The target is a Dabb family protein from Alphaproteobacteria. The site is a helical surface where alanines, leucines and aromatic residues lie among polar and charged side chains, and the binder is a nanobody (VHH). Every structure here is a computed model of the pair, and every binding outcome is a prediction rather than a measurement.

Target sequence: MSFRHITLVRFKPELTEAERLAYATAVIALHRDKGREVAAAPNVGSGPNHYDFAATVDFPDEAAFRAYIASPEHKAYVENFGKPMVDQLAVIQQII

Starting nanobody: QVQLQESGGGLVQAGGSLRLSCAASGSVTSSDMMGWYRQAPGKQRELVAVIAGDVTNYADSVKGRFTISRDNAKNTVYLQMDSLRPEDTAVYYCNAFNPFANNPSYWGQGTQVTVSS

Co-folded model of the target and the binder:
Amino acid sequence: MSFRHITLVRFKPELTEAERLAYATAVIALHRDKGREVAAAPNVGSGPNHYDFAATVDFPDEAAFRAYIASPEHKAYVENFGKPMVDQLAVIQQII
Amino acid sequence: QVQLQESGGGLVQAGGSLRLSCAASGSVTSSDMMGWYRQAPGKQRELVAVIAGDVTNYADSVKGRFTISRDNAKNTVYLQMDSLRPEDTAVYYCNAFNPFANNPSYWGQGTQVTVSS
Repeated sequence: MSFRHITLVRFKPELTEAERLAYATAVIALHRDKGREVAAAPNVGSGPNHYDFAATVDFPDEAAFRAYIASPEHKAYVENFGKPMVDQLAVIQQII
Repeated sequence: QVQLQESGGGLVQAGGSLRLSCAASGSVTSSDMMGWYRQAPGKQRELVAVIAGDVTNYADSVKGRFTISRDNAKNTVYLQMDSLRPEDTAVYYCNAFNPFANNPSYWGQGTQVTVSS
């Protein structure tokens, strides 16, 4: 495992608990369907700098990550889930 | 082209159990999120339970009493409902969601669960 993508999500304030749970579940399913290692869960902390949800996804290399970003599946995910549910997004990539 | 058919609803006494089934047809995979929602008269539809692959989550109101499970060979999702209460009375709907698909969401027609006191 050599290329780690981490996403922090703040949901739109009107999202219900059910919608937030659906988002978390869908992110896990998205990556597991493609055989990726995924760690994702809602925030359990408190404080002004906290996000609502985090996902960590490991790709075999940067090329695999770039292929995912360019994929039709990622585009559909952005349109069907990301845009309607996410207020703020922070991302980082690491070599592990 | 996903069709969802719920079954297993009915009338049951408080403290009793029911098992709901949702048979999916079409291109549903084990990675697709499937879930159970319910709607009581005069209330908004609310999440009960979801499953995607091995991941399950429940509404607080049903934790410890309801269990969602999936049989991938039968393309069927189940909701085992134990220790039923009158407030569980609702129409229960099955949902399939795949954010990767052009048509990301499908709903069944619902099955009535009535819990008598």

Numbering runs sequentially along each chain, not by an antibody scheme. At the start, the binder's CDR3 rests Phe97 and Pro99 on target Phe81, and Phe100 on target Leu30 and Glu73. Met33 in CDR1 meets target Ala22 and Thr25, while Val55 in CDR2 meets target Ile28 and Arg32. Binder Leu47 and Asn57 share target Leu21, and binder Asp60 sits near the similarly charged target Glu17.

## Mutant 1: Gly53Tyr/Thr56Ile

Both substitutions are in CDR2, at positions with no steady hold on the target. The binder with Gly53Tyr/Thr56Ile should bind less avidly than the starting design. The model cannot place it reliably, so there are no new contacts to read, and neither change can be singled out.

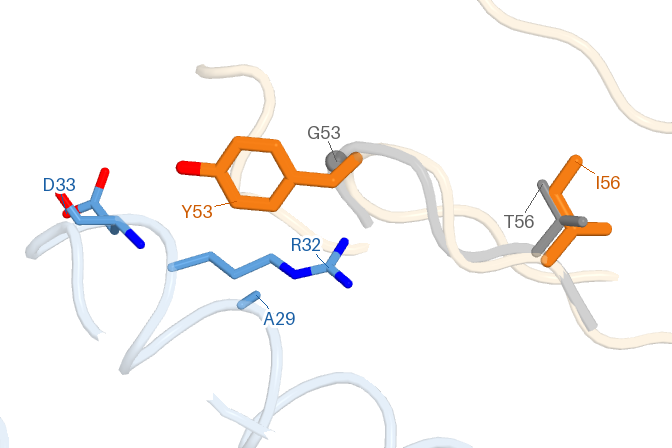
Gly53Tyr/Thr56Ile near target Ala29, Arg32 and Asp33, with old side chains in gray, new ones in orange and target residues in blue. Dashes in these pictures mark polar contacts in a single prediction; some don't hold up in repeat predictions, and the text doesn't count them.

## Mutant 2: Phe100Ile

Phe100 in CDR3 lies against target Leu30 and Glu73. The interaction made by the Phe100Ile variant is predicted to lose strength against the working design, still the starting sequence. No dependable binding geometry emerges. Isoleucine is hydrophobic too, but it may lack the reach and flat face of the ring.

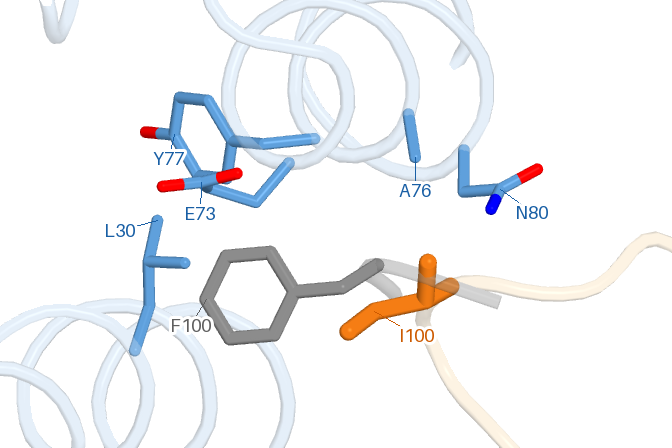
Phe100Ile among target Leu30, Glu73, Ala76, Tyr77 and Asn80.

## Mutant 3: Ser30Arg/Gly53Tyr/Asn98Lys

This changes one residue in each CDR, none of them in regular contact with the target. When it comes to this trio, predicted binding gets worse. The complex is too uncertain to show whether the added positive charge or the added bulk is responsible.

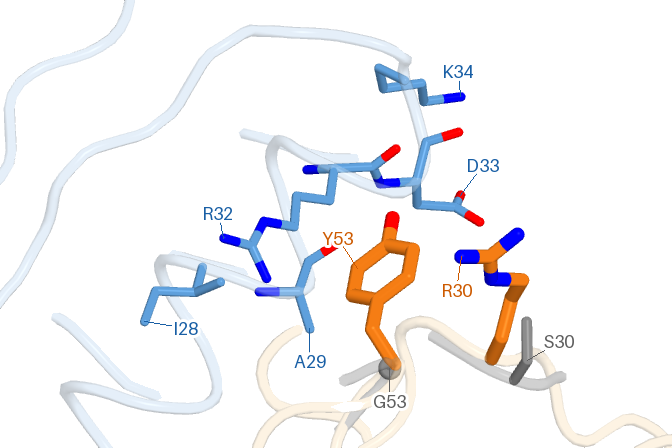
Gly53Tyr and Ser30Arg overlaid on the working design's pose, near target Ala29, Arg32, Asp33 and Lys34.

## Mutant 4: Phe100Leu

Leucine now replaces the ring that touches target Leu30 and Glu73. This binder is expected to bind less avidly than the working design, and its placement is unresolved. Leucine branches farther from the backbone than isoleucine, so the shared problem is more likely the missing ring than the branch point.

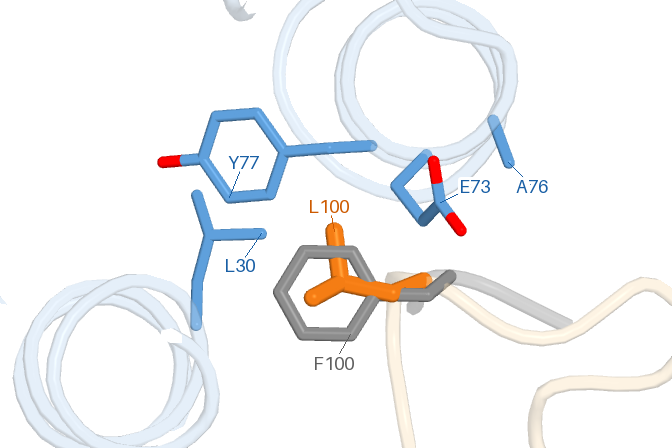
Phe100Leu superimposed on the working design's pose, with target Leu30, Glu73, Ala76 and Tyr77.

## Mutant 5: Ser31Phe/Pro104Ala

Ser31 in CDR1 only grazes target Asp33, and Pro104 in CDR3 has no lasting contact. The modelled interaction of the double variant loses strength, and no clear docking is found. A phenyl ring beside a carboxylate could be unfavorable, and removing proline could loosen the loop, but both are guesses.

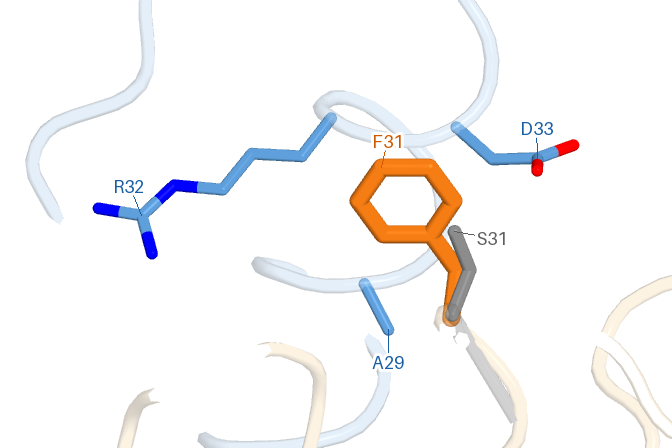
Ser31Phe laid onto the working design's pose, beside target Ala29, Arg32 and Asp33.

## Mutant 6: Asn57Lys

Asn57 in CDR2 sits against target Leu21. With Asn57Lys, computed binding gets worse. There is no trustworthy complex to inspect, but a long, charged side chain plausibly fits poorly where a compact, neutral amide meets a leucine.

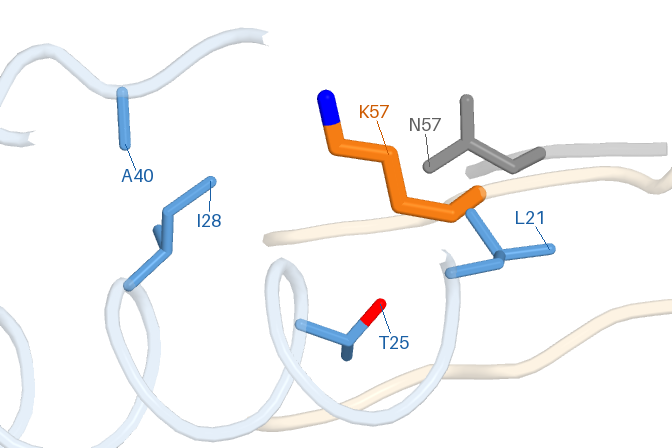
Asn57Lys with target Leu21, Thr25, Ile28 and Ala40.

## Mutant 7: Ser30Arg/Gly53Tyr

Neither Ser30 in CDR1 nor Gly53 in CDR2 consistently touches the target. The binder with Ser30Arg/Gly53Tyr should bind less avidly than the working design, and its orientation is uncertain. This is mutant 3 without Asn98Lys, so the lysine is not needed to produce a loss.

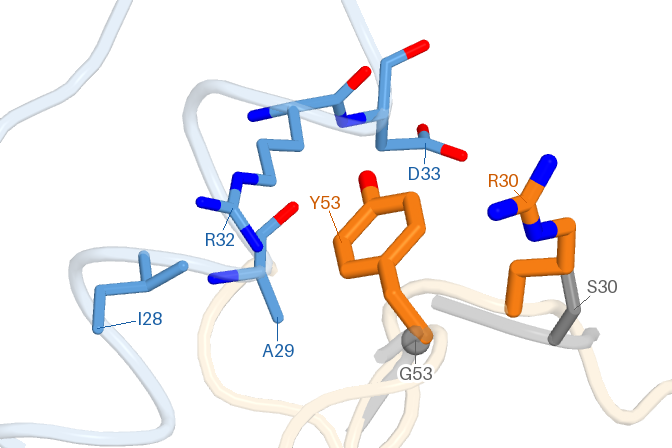
Gly53Tyr and Ser30Arg overlaid on the working design's pose, near target Ile28, Ala29, Arg32 and Asp33.

## Mutant 8: Phe100Gly

Glycine removes the whole side chain that leans on target Leu30 and Glu73. The interaction is predicted to weaken, and the model settles on no reliable arrangement. Lost packing is the simplest reading, perhaps compounded by a more flexible CDR3.

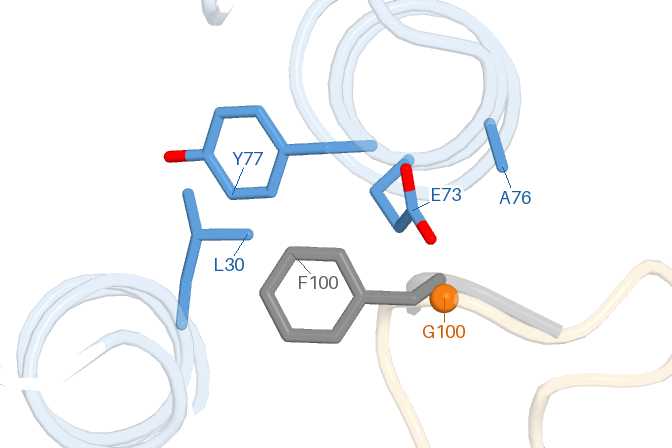
Phe100Gly placed on the working design's pose, with target Leu30, Glu73, Ala76 and Tyr77.

## Mutant 9: Phe100Gln

Here a polar amide takes the ring's place by target Leu30 and Glu73. For Phe100Gln, predicted binding gets worse, again without a convincing complex. Since isoleucine, leucine and glycine also fall short, this position seems to need a large, flat, nonpolar group.

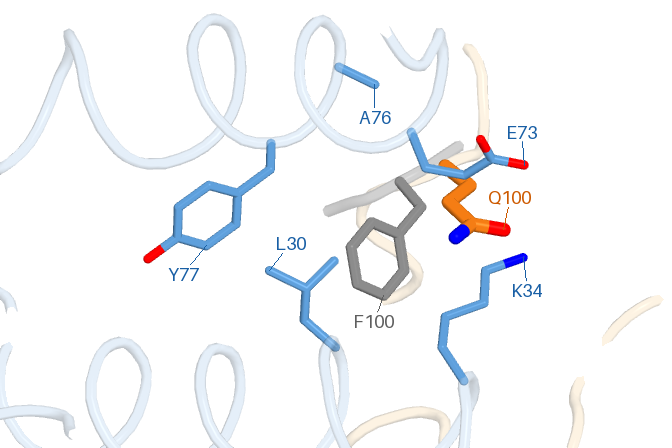
Phe100Gln superimposed on the working design's pose, among target Leu30, Lys34, Glu73 and Tyr77.

## Mutant 10: Val28Ile/Ala52Val/Gly53Tyr

Val28 in CDR1 and Gly53 in CDR2 make no steady contact, while Ala52 in CDR2 just brushes target Thr25 and Ala29. The binder with all three substitutions should bind more avidly, and it becomes the working design.

Val52 now packs against target Thr25 and Ala29. Tyr53 lies over target Ala29 and Asp33 and hydrogen bonds to the aspartate, while Ile28 stays out of contact. Binder Phe100 trades target Glu73 for Ala29, and binder Met33 leaves target Ala22.

A helix face bearing alanine leaves room for larger side chains, which probably explains the gain. Tyr53 also appears in the weaker mutants 1, 3 and 7, so its value seems to depend on the accompanying changes.

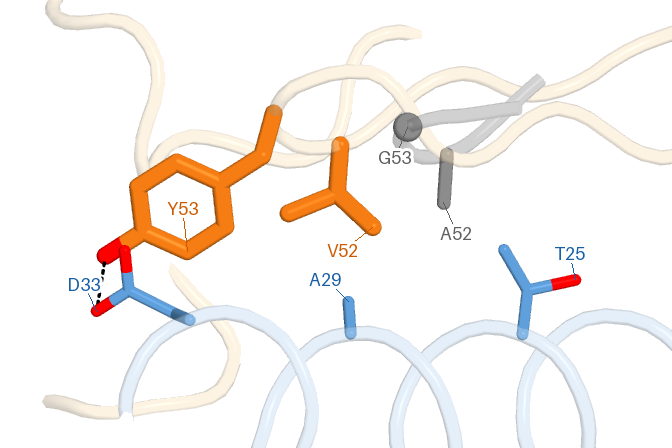
Ala52Val and Gly53Tyr with target Thr25, Ala29 and Asp33.

## Mutant 11: Asn103Ser

Asn103 in CDR3 has no regular partner on the target. The interaction made by the Asn103Ser variant is predicted to gain strength, and the substitution is kept. Serine makes no steady contact either, but binder Phe100 now reaches target Ala26. The effect is presumably indirect, through the shape of the loop.

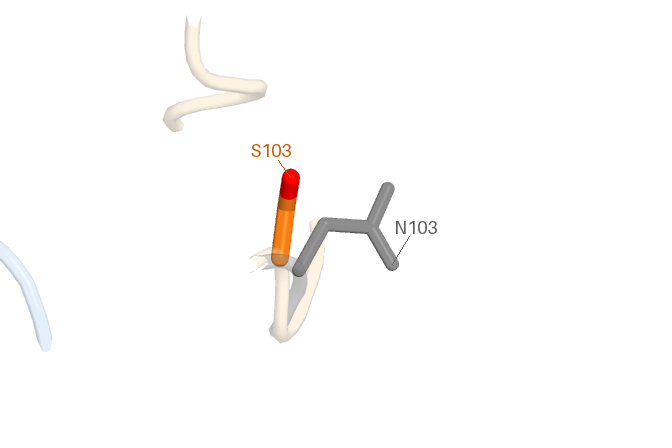
Asn103Ser, with no target residue near enough to draw.

## Mutant 12: Asp32Asn/Asn98Lys

Asp32 in CDR1 has no stable contact, and Asn98 in CDR3 only skims target Asn80. When it comes to this pair, predicted binding gets much better, and both substitutions join the working design.

Neither new residue touches the target more than its predecessor. Elsewhere, binder Met33, Leu47 and Phe100 pick up target Phe81, Ala22 and Tyr77 respectively, and binder Asp60 is no longer close to target Glu17. Binder Val52 gives up target Thr25, and binder Tyr53 gives up target Ala29.

Removing an acid and adding a base may suit a site with acidic residues, or may reshape the loops so that the binder seats differently. The credit cannot be divided between the two changes.

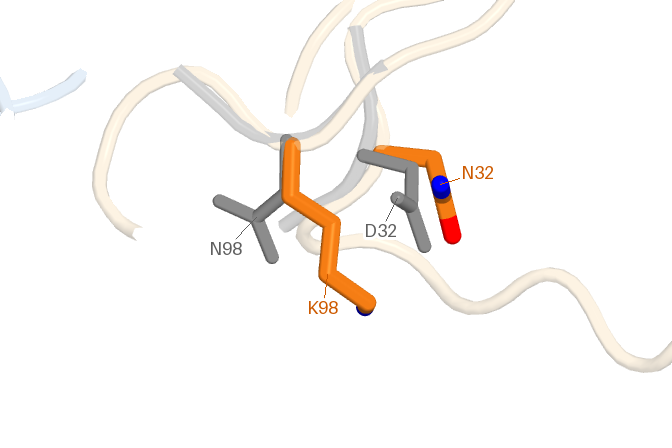
Asn98Lys and Asp32Asn, with no target residue close enough to show.

## Mutant 13: Tyr58Trp/Ala101Lys

Tyr58 in CDR2 lightly touches target Leu21, and Ala101 in CDR3 makes a backbone hydrogen bond to target Asn80. The binder with Tyr58Trp/Ala101Lys should bind far less avidly than the working design.

The new residues preserve those contacts. However, binder Leu47 loses target Ala22, and binder Asp60 is back near target Glu17. That suggests a less favorable seating, though the contacts do not really explain so large a drop.

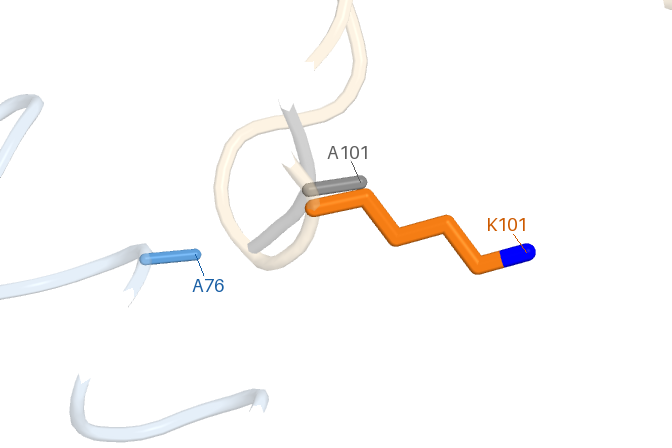
Ala101Lys beside target Ala76.

## Mutant 14: Val52Leu/Phe97Tyr/Phe100Leu

Binder Val52 rests on target Ala29, and Phe97 on target Phe81. Binder Phe100 by now sits among target Ala26, Ala29, Leu30, Tyr77 and, once more, Glu73. The modelled interaction of this variant loses a great deal of strength.

Leu52 adds target Ala26, but Leu100 keeps only target Leu30 and Tyr77. Tyr97 leaves target Phe81 and merely grazes target Ala22, while binder Met33 loses target Ala26 and Phe81. Thinner packing around CDR3 probably outweighs the added CDR2 contacts, in line with Phe100Leu alone.

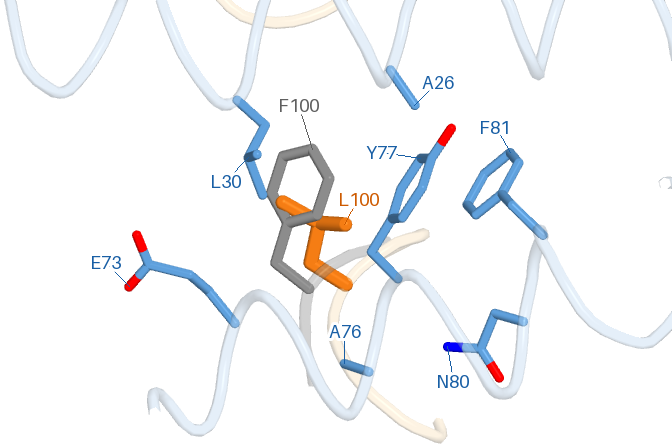
Phe100Leu among target Ala26, Leu30, Glu73, Tyr77 and Phe81.

## Mutant 15: Ser30Arg/Val52Leu

Binder Ser30 has no steady contact, and Val52 packs against target Ala29. With Ser30Arg/Val52Leu, computed binding gets worse.

Arg30 forms a salt bridge with target Asp33, and Leu52 covers target Ala26 and Ala29. Yet binder Met33 shifts from target Phe81 to Ala22, binder Leu47 loses target Ala22, and binder Asn57 loses target Thr25. Much of this also happens in mutant 14, so the larger leucine may be nudging the binder out of place. An exposed salt bridge often repays little, because both charges must shed water.

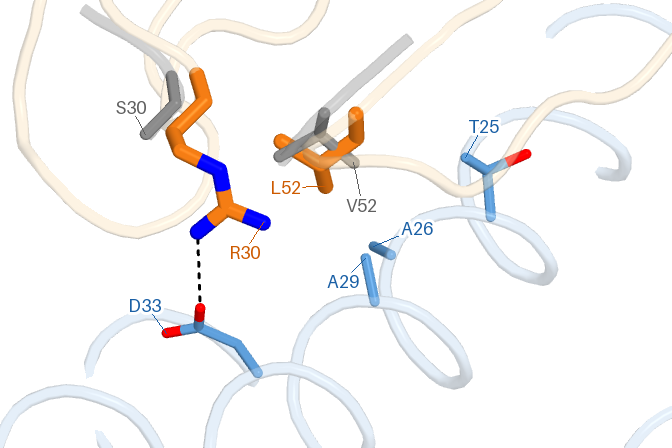
Val52Leu and Ser30Arg with target Thr25, Ala26, Ala29 and Asp33.

## Mutant 16: Ala59Leu/Phe97Asn/Phe100Tyr

Ala59 in CDR2 brushes target Leu21, Phe97 meets target Phe81, and Phe100 fills the patch around target Leu30 and Tyr77. The binder with these substitutions is expected to bind far less avidly than the working design.

Leu59 reaches target Glu17 and Ala18, but Asn97 holds nothing, and binder Met33 also lets go of target Phe81. Tyr100 keeps target Ala29 and Leu30 and hydrogen bonds to Asp33, leaving Ala26, Glu73 and Tyr77. Binder Asp54 gains a salt bridge to target Arg32. The new polar contacts apparently cannot replace packing on the target's aromatic rings.

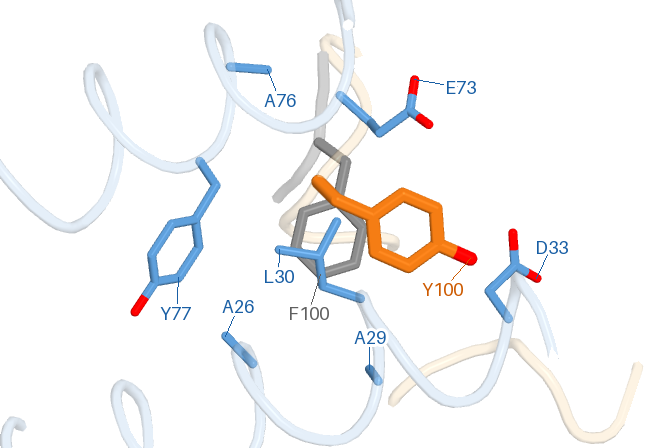
Phe100Tyr among target Ala26, Ala29, Leu30, Asp33, Glu73 and Tyr77.

## Mutant 17: Tyr53Asp/Pro99His

Binder Tyr53 touches and hydrogen bonds to target Asp33. Pro99 in CDR3 lies on target Phe81 and makes a backbone hydrogen bond to target Asn80. The interaction made by this variant is predicted to weaken sharply, and no reliable complex is found. Asp53 would put an acid beside an acid, and histidine would remove proline's backbone restraint, so either could be responsible.

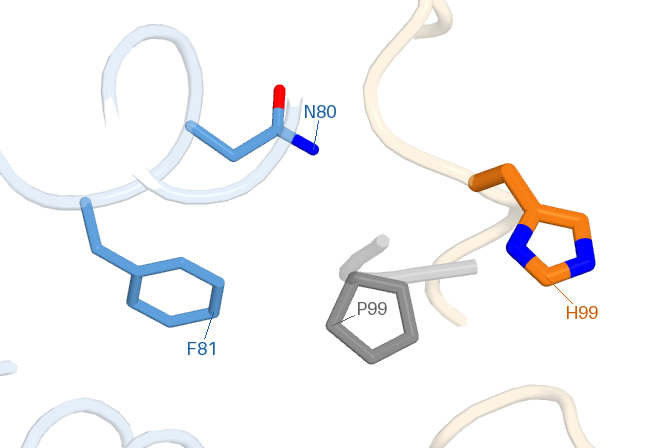
Pro99His laid onto the working design's pose, beside target Asn80 and Phe81.

## The resulting design and what the site favors

The best design is mutant 12, which carries Val28Ile/Asp32Asn/Ala52Val/Gly53Tyr/Asn98Lys/Asn103Ser. It is predicted to bind far better than the start, and its interface is modelled with confidence.

Final nanobody: QVQLQESGGGLVQAGGSLRLSCAASGSITSSNMMGWYRQAPGKQRELVAVIVYDVTNYADSVKGRFTISRDNAKNTVYLQMDSLRPEDTAVYYCNAFKPFANSPSYWGQGTQVTVSS

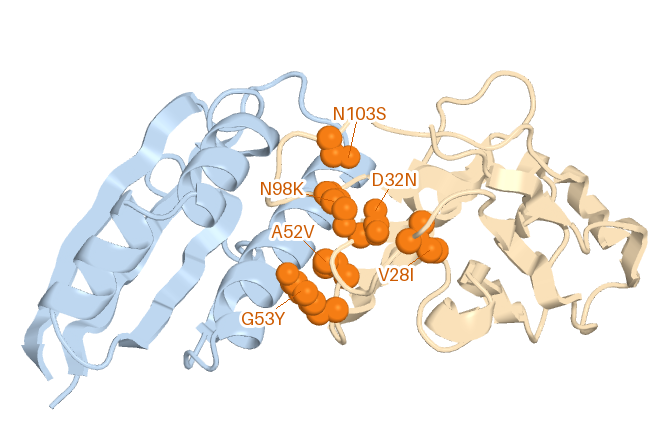
The whole final complex, with the target in pale blue, the binder in pale orange and side chains that differ from the start as orange spheres.

The predictions favor a largely nonpolar interface anchored by CDR3. The clearest preference is for phenylalanine at binder position 100, against target Ala26, Ala29, Leu30, Glu73 and Tyr77. The binder's hydrophobic Phe97, Pro99 and Met33 gather on target Phe81, while Pro99 and Ala101 make backbone hydrogen bonds to target Asn80.

In CDR2, the favored combination is a compact valine at 52 over target Ala29, a tyrosine at 53 bonded to target Asp33, and a neutral asparagine at 57 that meets target Leu21 and hydrogen bonds to Thr25. Binder Leu47, Val50 and Val55 add aliphatic packing along that helix. With little or no direct contact, binder Ser103 and the Asn32/Lys98 pair also help, probably through loop shape or charge.

The predictions argue against aliphatic, polar or absent side chains at binder position 100, and against lysine at 57. Arg30, Leu52, Asp53, Trp58, Lys101 and replacements of Phe97 or Pro99 occur only in weaker binders, though none is tested alone. Above all, the models disfavor gaining a salt bridge or hydrogen bond at the cost of packing on target Tyr77 and Phe81.